Editing an antibody Fv against dihydroneopterin aldolase

A leucine on a helix of dihydroneopterin aldolase from Sphingomonadaceae marked this site, offering a hydrophobic surface between an arginine and an aspartate. All structures and binding effects described here were inferred by computation, and none was observed experimentally.

The target sequence was: MPLQLKAAADRRPAAAVEPRRIEMTQKIIVRDIRLAADIGVYAHEIGRLQALTVHVALQVLAQKSDRLADTIDYNVIVAHASALATQRIDLIETFAQRLALACLDHPPVLEVEVQVEKPGALANGMASAQVVMKAL

The starting Fv was: VH: QVQLVQSGAEVKKPGSSVKVSCKASGGSLLLYETSWVRQAPGQGLEWMGGILHFLGTTNYAQKFQGRVTITADESSAYMELSSLRSEDTAVYYCATGHILSPGNTFTYWGQGTLVTVSS VL: DIQMTQSPSTLSASVGDRVTITCRASQNINKYLAWYQQKPGKAPNLLIYKASTLHTGVPSRFSGSGSGTEFTLTISSLQPDDLATYYCQQFLREPTFGQGTKVEVK

Here is the predicted structure of the unmutated complex.
């Protein structure tokens, strides 16, 4: 090896210990997305906006630079959820599936977890749906 | 900006089957739902069914349940209609929309495929 | 099925006329209605979705209104290029289309 370990690309001495290999995954978590959506299957629900609370967790590839283009913009996640909220969707399970698909279609994303809470779904209790999707 | 190209016209005999293809030019349909809509000569539009490309989940109009099979891959959708009758003579369109589009609208349409059923 | 009924079935008008097409649903579909234009020999094109929102690239002379069971498509000043058949379509449930309104330019 060159005795000149001061090359611009190598900042460690030539006799330095071999770097440990590390594996890193990163999560981006967007919580408490509050939406008004036309959701539910019953006649009294159709056409009436209901509150949904949405949580999204993304496992992403670790980026090598401090650039937005090398990761996913969390504002994009909120935009996906907002777009879905403008649709008529019968089931919170379907809402969760479509949001997870939209988020997974971004190249750095390895896994998506979506939770959709419908607090007004039951007279007693709350209904929630959760979807996990992994890129294979 | 999705461009859909369908397979060519077909002439079929009663009792046979037809399979029509629909391919996205240079793109992915994974986040799209593709539907098949037909139009008999001089008549209106009739939805037959659709498929969400990513999950392969299908929904069929009750009129066609049991005779239509819709399949898909990343860039294409396929519709097979069996037990053909003369009243199945129509132009068959594929139409697609992004899962994030407001409402389940048919945003992009193929050019249509004429299927003629005659003895 | 939600049945969609359009009126009139055929309409003749002069260039510059205001044209109104009505679409009625057999049950309340809120605003979940789209309008399509089909020119002779061509595939349909999306004009309006969610009753009143103009699709990108559609001329501003087209507008939509209504909710519930009654909807209208209006062409404020008919152009020769508007010769077509127009279809409404509900998307609250399994998609169904109106029977169409053929617009002829005198």
């Amino acid at each position: 090896m060159p005795l000149q370990l001061k090359a611009a690309a190598d900042r460690r001495p030539a006799a330095a210990v071999e770097p440990r290999r590390i594996e890193m995954t990163q999560k981006i978590i967007v919580r408490d997305i509050r939406l008004a959506a036309d959701i539910g299957v019953y006649a009294h629900e159709i056409g009436r906006l209901q509150a949904l609370t949405v949580h999204v967790a993304l496992q992403v590839l670790a980026q090598k630079s401090d650039r937005l283009a090398d990761t996913i913009d969390y504002n994009v996640i909120v935009a996906h959820a907002s777009a879905l909220a403008t649709q008529r969707i019968d089931l919170i399970e379907t809402f969760a599936q479509r949001l997870a698909l939209a988020c997974l279609d971004h190249p750095p994303v390895l896994e998506v977890e979506v939770q959709v809470e419908k607090p007004g779904a039951l007279a007693n209790g709350m209904a929630s749906a959760q979807v996990v999707m992994k890129a294979l | 900006q999705v461009q859909l190209v369908q397979s060519g016209a077909e002439v079929k005999k009663p009792g046979s089957s037809v399979k029509v293809s629909c391919k996205a030019s240079g793109g992915s349909l994974l986040l799209y739902e593709t539907s098949w809509v037909r139009q008999a000569p001089g008549q209106g539009l009739e939805w037959m069914g659709g498929i969400l490309h990513f999950l392969g989940t299908t929904n069929y109009a009750q009129k066609f349940q049991g005779r239509v099979t819709i399949t898909a891959d990343e860039s294409s959708a396929y519709m097979e209609l069996s037990s053909l009758r003369s009243e199945d003579t129509a132009v068959y369109y594929c139409a697609t929309g992004h899962i994030l589009s407001p409402g389940n609208t048919f945003t992009y349409w193929g050019q249509g495929t004429l299927v003629t059923v005659s003895s | 099925d939600i049945q969609m009924t359009q009126s009139p079935s055929t309409l003749s008008a002069s260039v510059g006329d205001r044209v109104t097409i009505t679409c009625r649903a057999s049950q309340n579909i809120n605003k979940y209605l789209a309008w399509y234009q089909q020119k002779p020999g061509k595939a349909p094109n999306l004009l309006i979705y969610k009753a009143s929102t103009l699709h990108t690239g559609v001329p501003s002379r087209f507008s939509g209104s209504g909710s519930g069971t009654e909807f209208t498509l209006t062409i404020s000043s008919l152009q020769p290029d508007d010769l077509a058949t127009y279809y409404c379509q509900q998307f609250l449930r399994e998609p169904t289309f109106g029977q169409g309104t053929k617009v002829e330019v005198k």

Residues are numbered sequentially along each chain. Binder residues carry VH or VL, and all others belong to the target.

That leucine, Leu101, lay under hydrophobic side chains from the VH loops, with Arg98 and Asp105 on either side. VL faced the target loops bearing Asp38, Ile46, Arg88 and Asp90. Each candidate was made from, and compared with, the best design up to that point, called the parent.

The first candidate changed VL asparagine 30 to serine and ranked about the same as the parent. The asparagine, in CDR-L1, had rested against Gly47, which the shorter serine only grazed. Elsewhere, VL Arg93 gained a hydrogen bond to the backbone of Val41. The parent was kept.

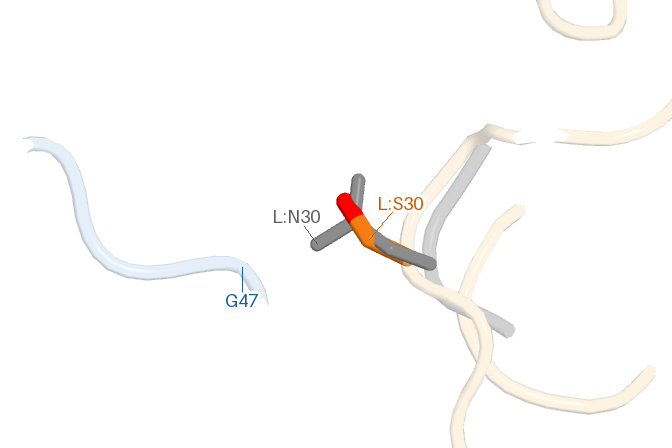
VL asparagine 30 to serine beside Gly47, with the old side chain gray, the new one orange and the target's residues blue. Throughout, dashed lines are the polar contacts of just the one model drawn; the text counts only contacts that most of the models share.

Changing VL threonine 53 to serine also left the ranking essentially level. Neither residue at this CDR-L2 position held a steady contact with the target, so losing a methyl group probably mattered little. The bond from VL Arg93 to Val41 appeared again, but the edit was not adopted.

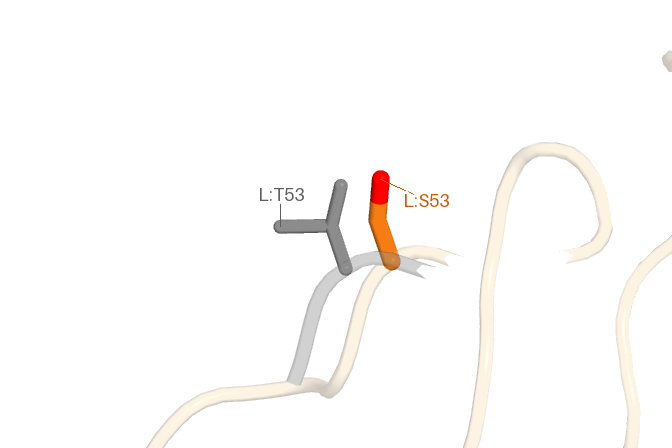
VL threonine 53 to serine, with no target residue near enough to draw.

With VL arginine 93 to methionine, predicted binding was about unchanged. The CDR-L3 arginine had formed a salt bridge with Asp90 while lying close to the like charge of Arg88, and methionine made no lasting contact. Removing an attraction and a repulsion together may have balanced out. The arginine stayed.

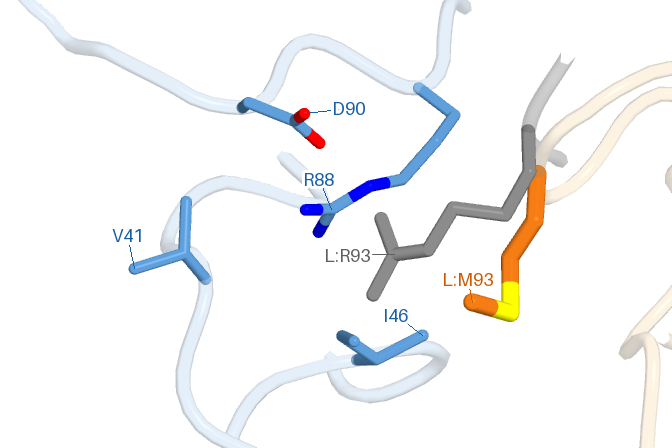
VL arginine 93 to methionine, shown with Val41, Ile46, Arg88 and Asp90.

The candidate carrying VL tyrosine 32 to lysine ranked far worse. The CDR-L1 tyrosine had hydrogen-bonded to Asp38 and lain against both Asp38 and Arg88, whereas the lysine variant could not be placed reliably on the target. Lysine could in principle pair with the aspartate, but it lacks a flat ring and would bring positive charge near Arg88, which may explain the loss.

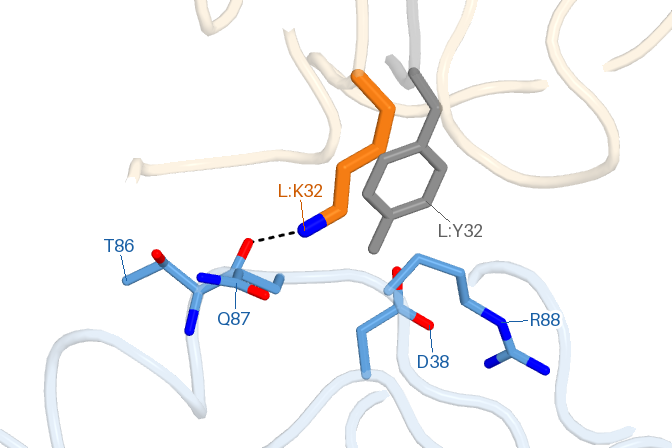
VL tyrosine 32 to lysine, shown with Asp38, Thr86, Gln87 and Arg88.

An edit in CDR-H2, VH phenylalanine 54 to leucine, was predicted to bind much more weakly. The ring had leaned on Leu101, and with leucine there was no dependable model of the complex. Both side chains are hydrophobic, and the old contact alone did not explain so large a drop.

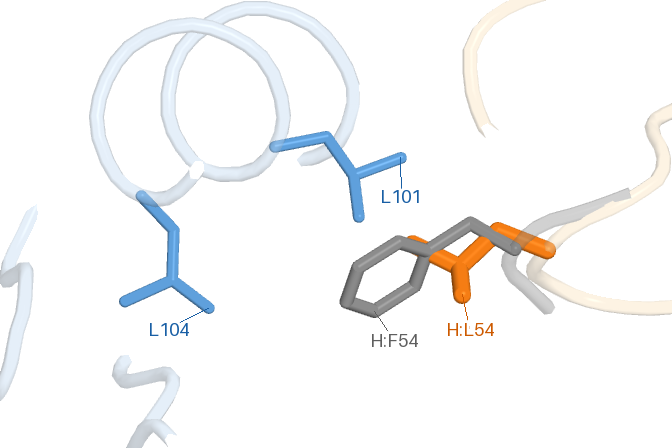
VH phenylalanine 54 to leucine, shown with Leu101 and Leu104.

VH isoleucine 99 to tyrosine ranked far below the parent. In CDR-H3, the isoleucine had nestled against Arg98 and Leu101 while its backbone hydrogen-bonded to Gln87. The tyrosine variant had no trustworthy placement, perhaps because a long, rigid ring could not fit where a compact aliphatic group had sat.

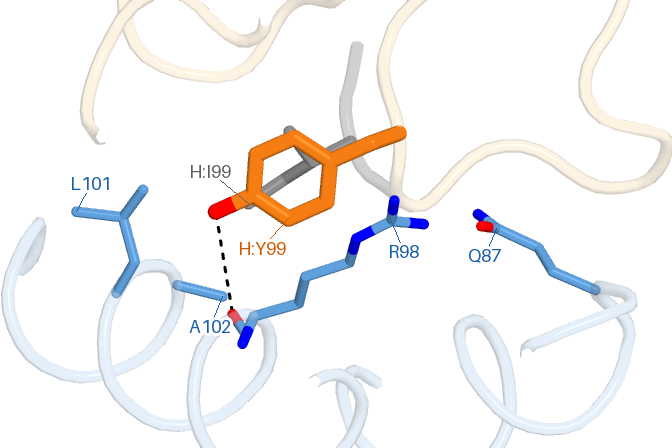
VH isoleucine 99 to tyrosine, shown with Gln87, Arg98, Leu101 and Ala102.

One candidate combined VH glutamate 33 to leucine, VH serine 101 to asparagine and VL tyrosine 32 to serine, and it ranked far worse. In the parent, VH Glu33 had formed a salt bridge with Arg98, the VH Ser101 backbone had bonded to Gln87, and VL Tyr32 had engaged Asp38 and Arg88. The new complex was too uncertain to read. Losing the charge pair or the ring could have been costly, but the blame could not be divided among the edits.

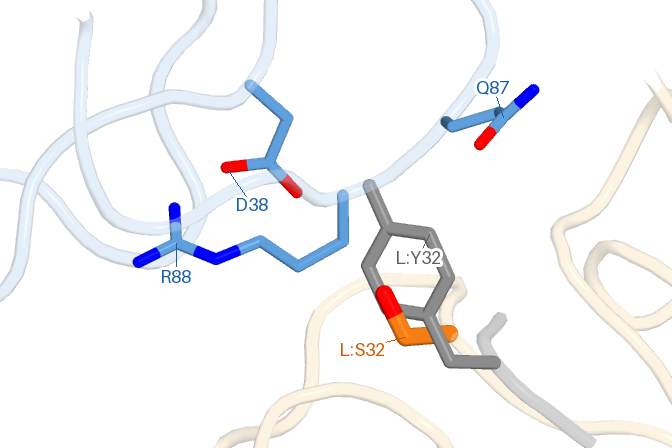
VL tyrosine 32 to serine, shown with Asp38, Gln87 and Arg88.

The combination of VL asparagine 30 to serine, VL threonine 53 to serine and VL leucine 92 to alanine was predicted to bind more tightly. VL Leu92 had touched Ile46 and Arg88, and alanine kept only Ile46. VL residue 30 shifted from Gly47 to Ile46, while VL residue 53 stayed out of contact. VL Tyr32 now also met Ile46, VL Asn28 hydrogen-bonded to its backbone, and VH Leu55 reached Gln97.

Smaller side chains may have let VL settle around Ile46. Both serine edits had been neutral alone, which pointed toward the alanine, but it was never tested by itself and the gain may have needed the combination. All three edits passed into the new parent.

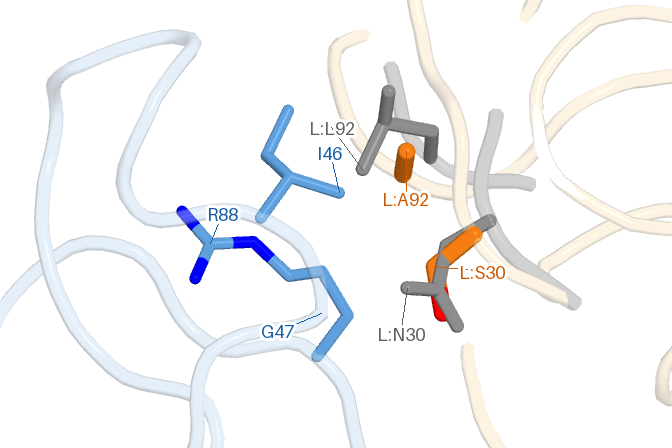
VL leucine 92 to alanine and VL asparagine 30 to serine, shown with Ile46, Gly47 and Arg88.

Together, VH leucine 100 to glutamine, VL asparagine 28 to leucine and VL arginine 93 to valine ranked far worse. VH Leu100 had sat against His80, Leu84 and Ala102, a largely nonpolar patch that would be expected to suit an amide poorly. VL Asn28 and VL Arg93 had bonded to the backbones of Ile46 and Val41, which aliphatic side chains cannot do, and the arginine had also paired with Asp90. No reliable complex emerged, and no single edit could be held responsible.

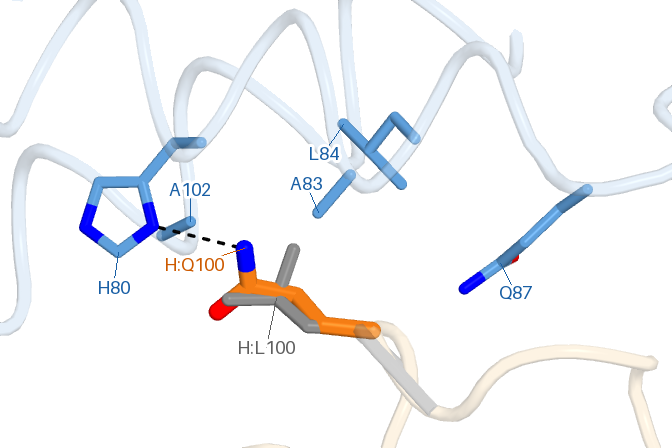
VH leucine 100 to glutamine, shown with His80, Ala83, Leu84, Gln87 and Ala102.

VH glycine 103 to serine made no appreciable difference to the ranking. The CDR-H3 glycine had only brushed Gln87, and the serine found no steady partner, so the position seemed peripheral. The glycine was retained.

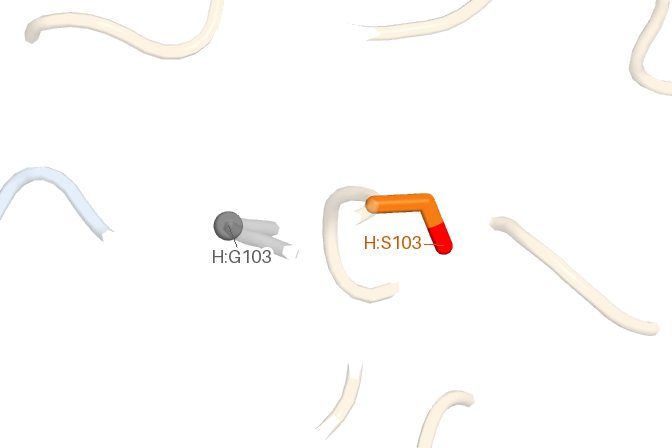
VH glycine 103 to serine, with the old binder laid onto the new pose and no target residue close enough to draw.

After VH leucine 30 to arginine, the design ranked better. The CDR-H1 leucine had made no consistent contact, whereas the arginine formed a salt bridge with Asp105. A long, positively charged side chain apparently turned an idle position into a partner for the acid bordering the hydrophobic patch. This candidate became the parent.

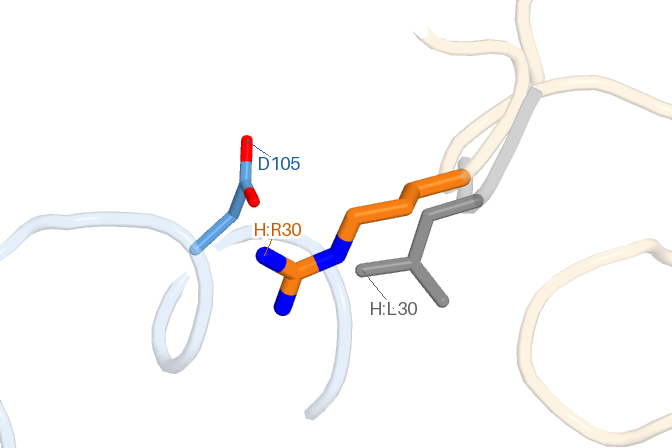
VH leucine 30 to arginine, shown with Asp105.

The candidate with VH phenylalanine 54 to glycine was predicted to bind more tightly. In this parent the ring had covered Leu101 and Leu104. Glycine scarcely reached Leu101, and VH Leu55 lost its contact with Gln97, so the contacts did not explain the gain. Glycine permits backbone shapes that other residues resist, which might have eased the loop in a way leucine could not, although leucine had been tried in an earlier parent. The glycine was carried forward.

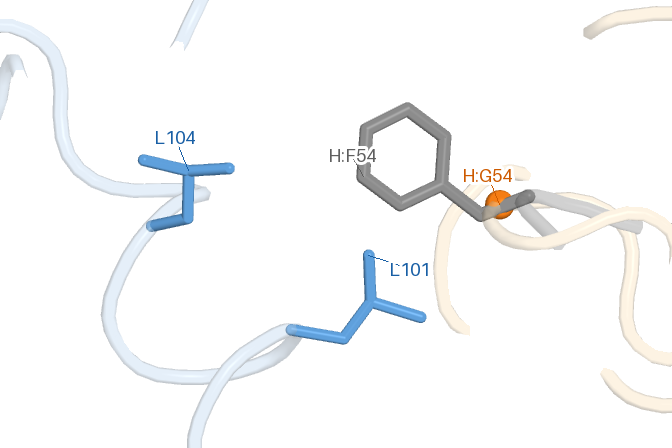
VH phenylalanine 54 to glycine, shown with Leu101 and Leu104.

Changing VH leucine 31 to tyrosine gave a design that ranked worse. The CDR-H1 leucine had fitted against Leu101, Ala102 and Asp105, and the ring exchanged Ala102 for Leu104. VH Ile99 picked up Leu101 and Ala102, and VH Leu55 regained Gln97, but VH Arg30 lost its salt bridge and VH Leu100 lost touch with Ala83. The extra bulk probably displaced useful neighbors.

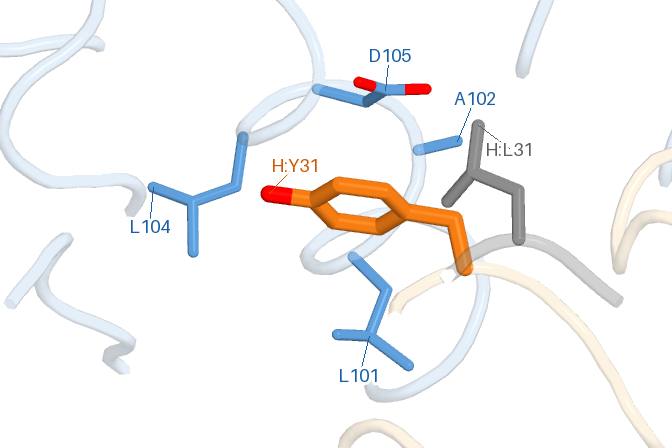
VH leucine 31 to tyrosine, shown with Leu101, Ala102, Leu104 and Asp105.

VH isoleucine 99 to leucine ranked on a par with the parent and was not taken up. The backbone bond to Gln87 survived, the side chain traded Arg98 for Leu101, and VL Tyr32 gained contact with Gln87. Set beside the tyrosine result, this suggested that the position tolerated different branching at the same size.

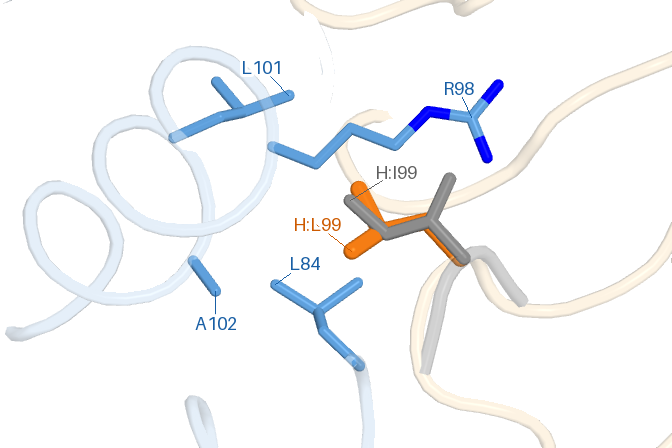
VH isoleucine 99 to leucine, shown with Leu84, Arg98, Leu101 and Ala102.

With VL serine 30 to tyrosine, the Fv was predicted to bind more weakly. Serine had touched Ile46, but the ring lay on Gly47 instead, and VL Asn28, VL Tyr32 and VL Ala92 all lost their hold on Ile46. New contacts from VH Asn104 to Gln87 and the Arg88 backbone evidently did not compensate. Since asparagine and serine had ranked alike here, the likely problem was a ring too large for a close approach.

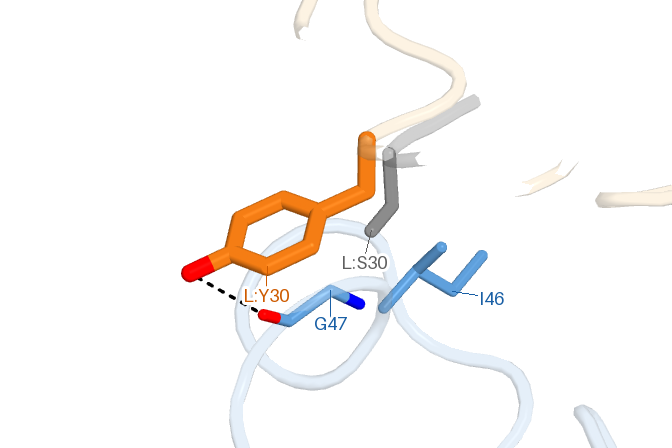
VL serine 30 to tyrosine, shown with Ile46 and Gly47.

VH leucine 31 to tryptophan ranked below the parent. Like tyrosine, it gave up Ala102 for Leu104, and it added a hydrogen bond to Asp105. Yet the salt bridge from VH Arg30 to that aspartate disappeared, VH Leu100 left Ala83, and VH Ile99 moved from Arg98 to Leu101 and Ala102. Both aromatic replacements thus seemed to cost more among their neighbors than they gained directly.

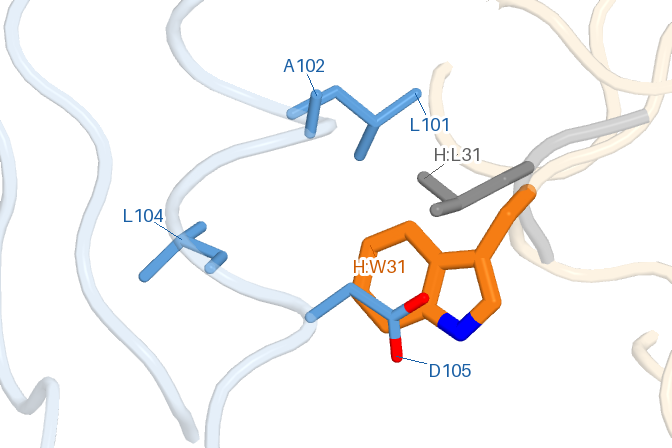
VH leucine 31 to tryptophan, shown with Leu101, Ala102, Leu104 and Asp105.

The best design overall was the parent established by VH phenylalanine 54 to glycine. It also carried VH Arg30, VL Ser30, VL Ser53 and VL Ala92. It ranked far better than the starting Fv, and its interface was predicted with confidence.

Its sequence was: VH: QVQLVQSGAEVKKPGSSVKVSCKASGGSLRLYETSWVRQAPGQGLEWMGGILHGLGTTNYAQKFQGRVTITADESSAYMELSSLRSEDTAVYYCATGHILSPGNTFTYWGQGTLVTVSS VL: DIQMTQSPSTLSASVGDRVTITCRASQNISKYLAWYQQKPGKAPNLLIYKASSLHTGVPSRFSGSGSGTEFTLTISSLQPDDLATYYCQQFAREPTFGQGTKVEVK

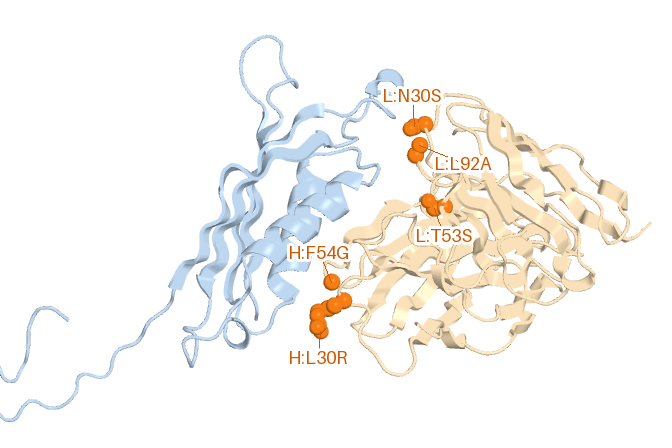
The whole final complex, with the target pale blue, the binder pale orange and the side chains that differ from the start as orange spheres.

On the target's helices, the predictions favored aliphatic side chains bordered by complementary charges. VH Leu31, Leu52 and Leu55 covered Leu101, and VH Leu100 lay against His80, Ala83, Leu84 and Ala102. Isoleucine or leucine suited VH position 99, whose backbone bonded to Gln87, as did that of VH Ser101. Arginine at VH position 30 paired with Asp105, and VH Glu33 paired with Arg98, though the glutamate was never edited alone. At VH position 54, glycine was preferred.

On the target's loops, the predictions favored VL Tyr32 against Asp38 and Arg88, with small residues at VL positions 30 and 92 around Ile46 and VL Asn28 bonding to its backbone. The salt bridge from VL Arg93 appeared dispensable in the starting design. The results argued against aromatic rings at VH positions 31 and 99 and VL position 30, leucine at VH position 54, and lysine at VL position 32. Overall, the predictions favored a close fit that preserved neighboring contacts over added bulk.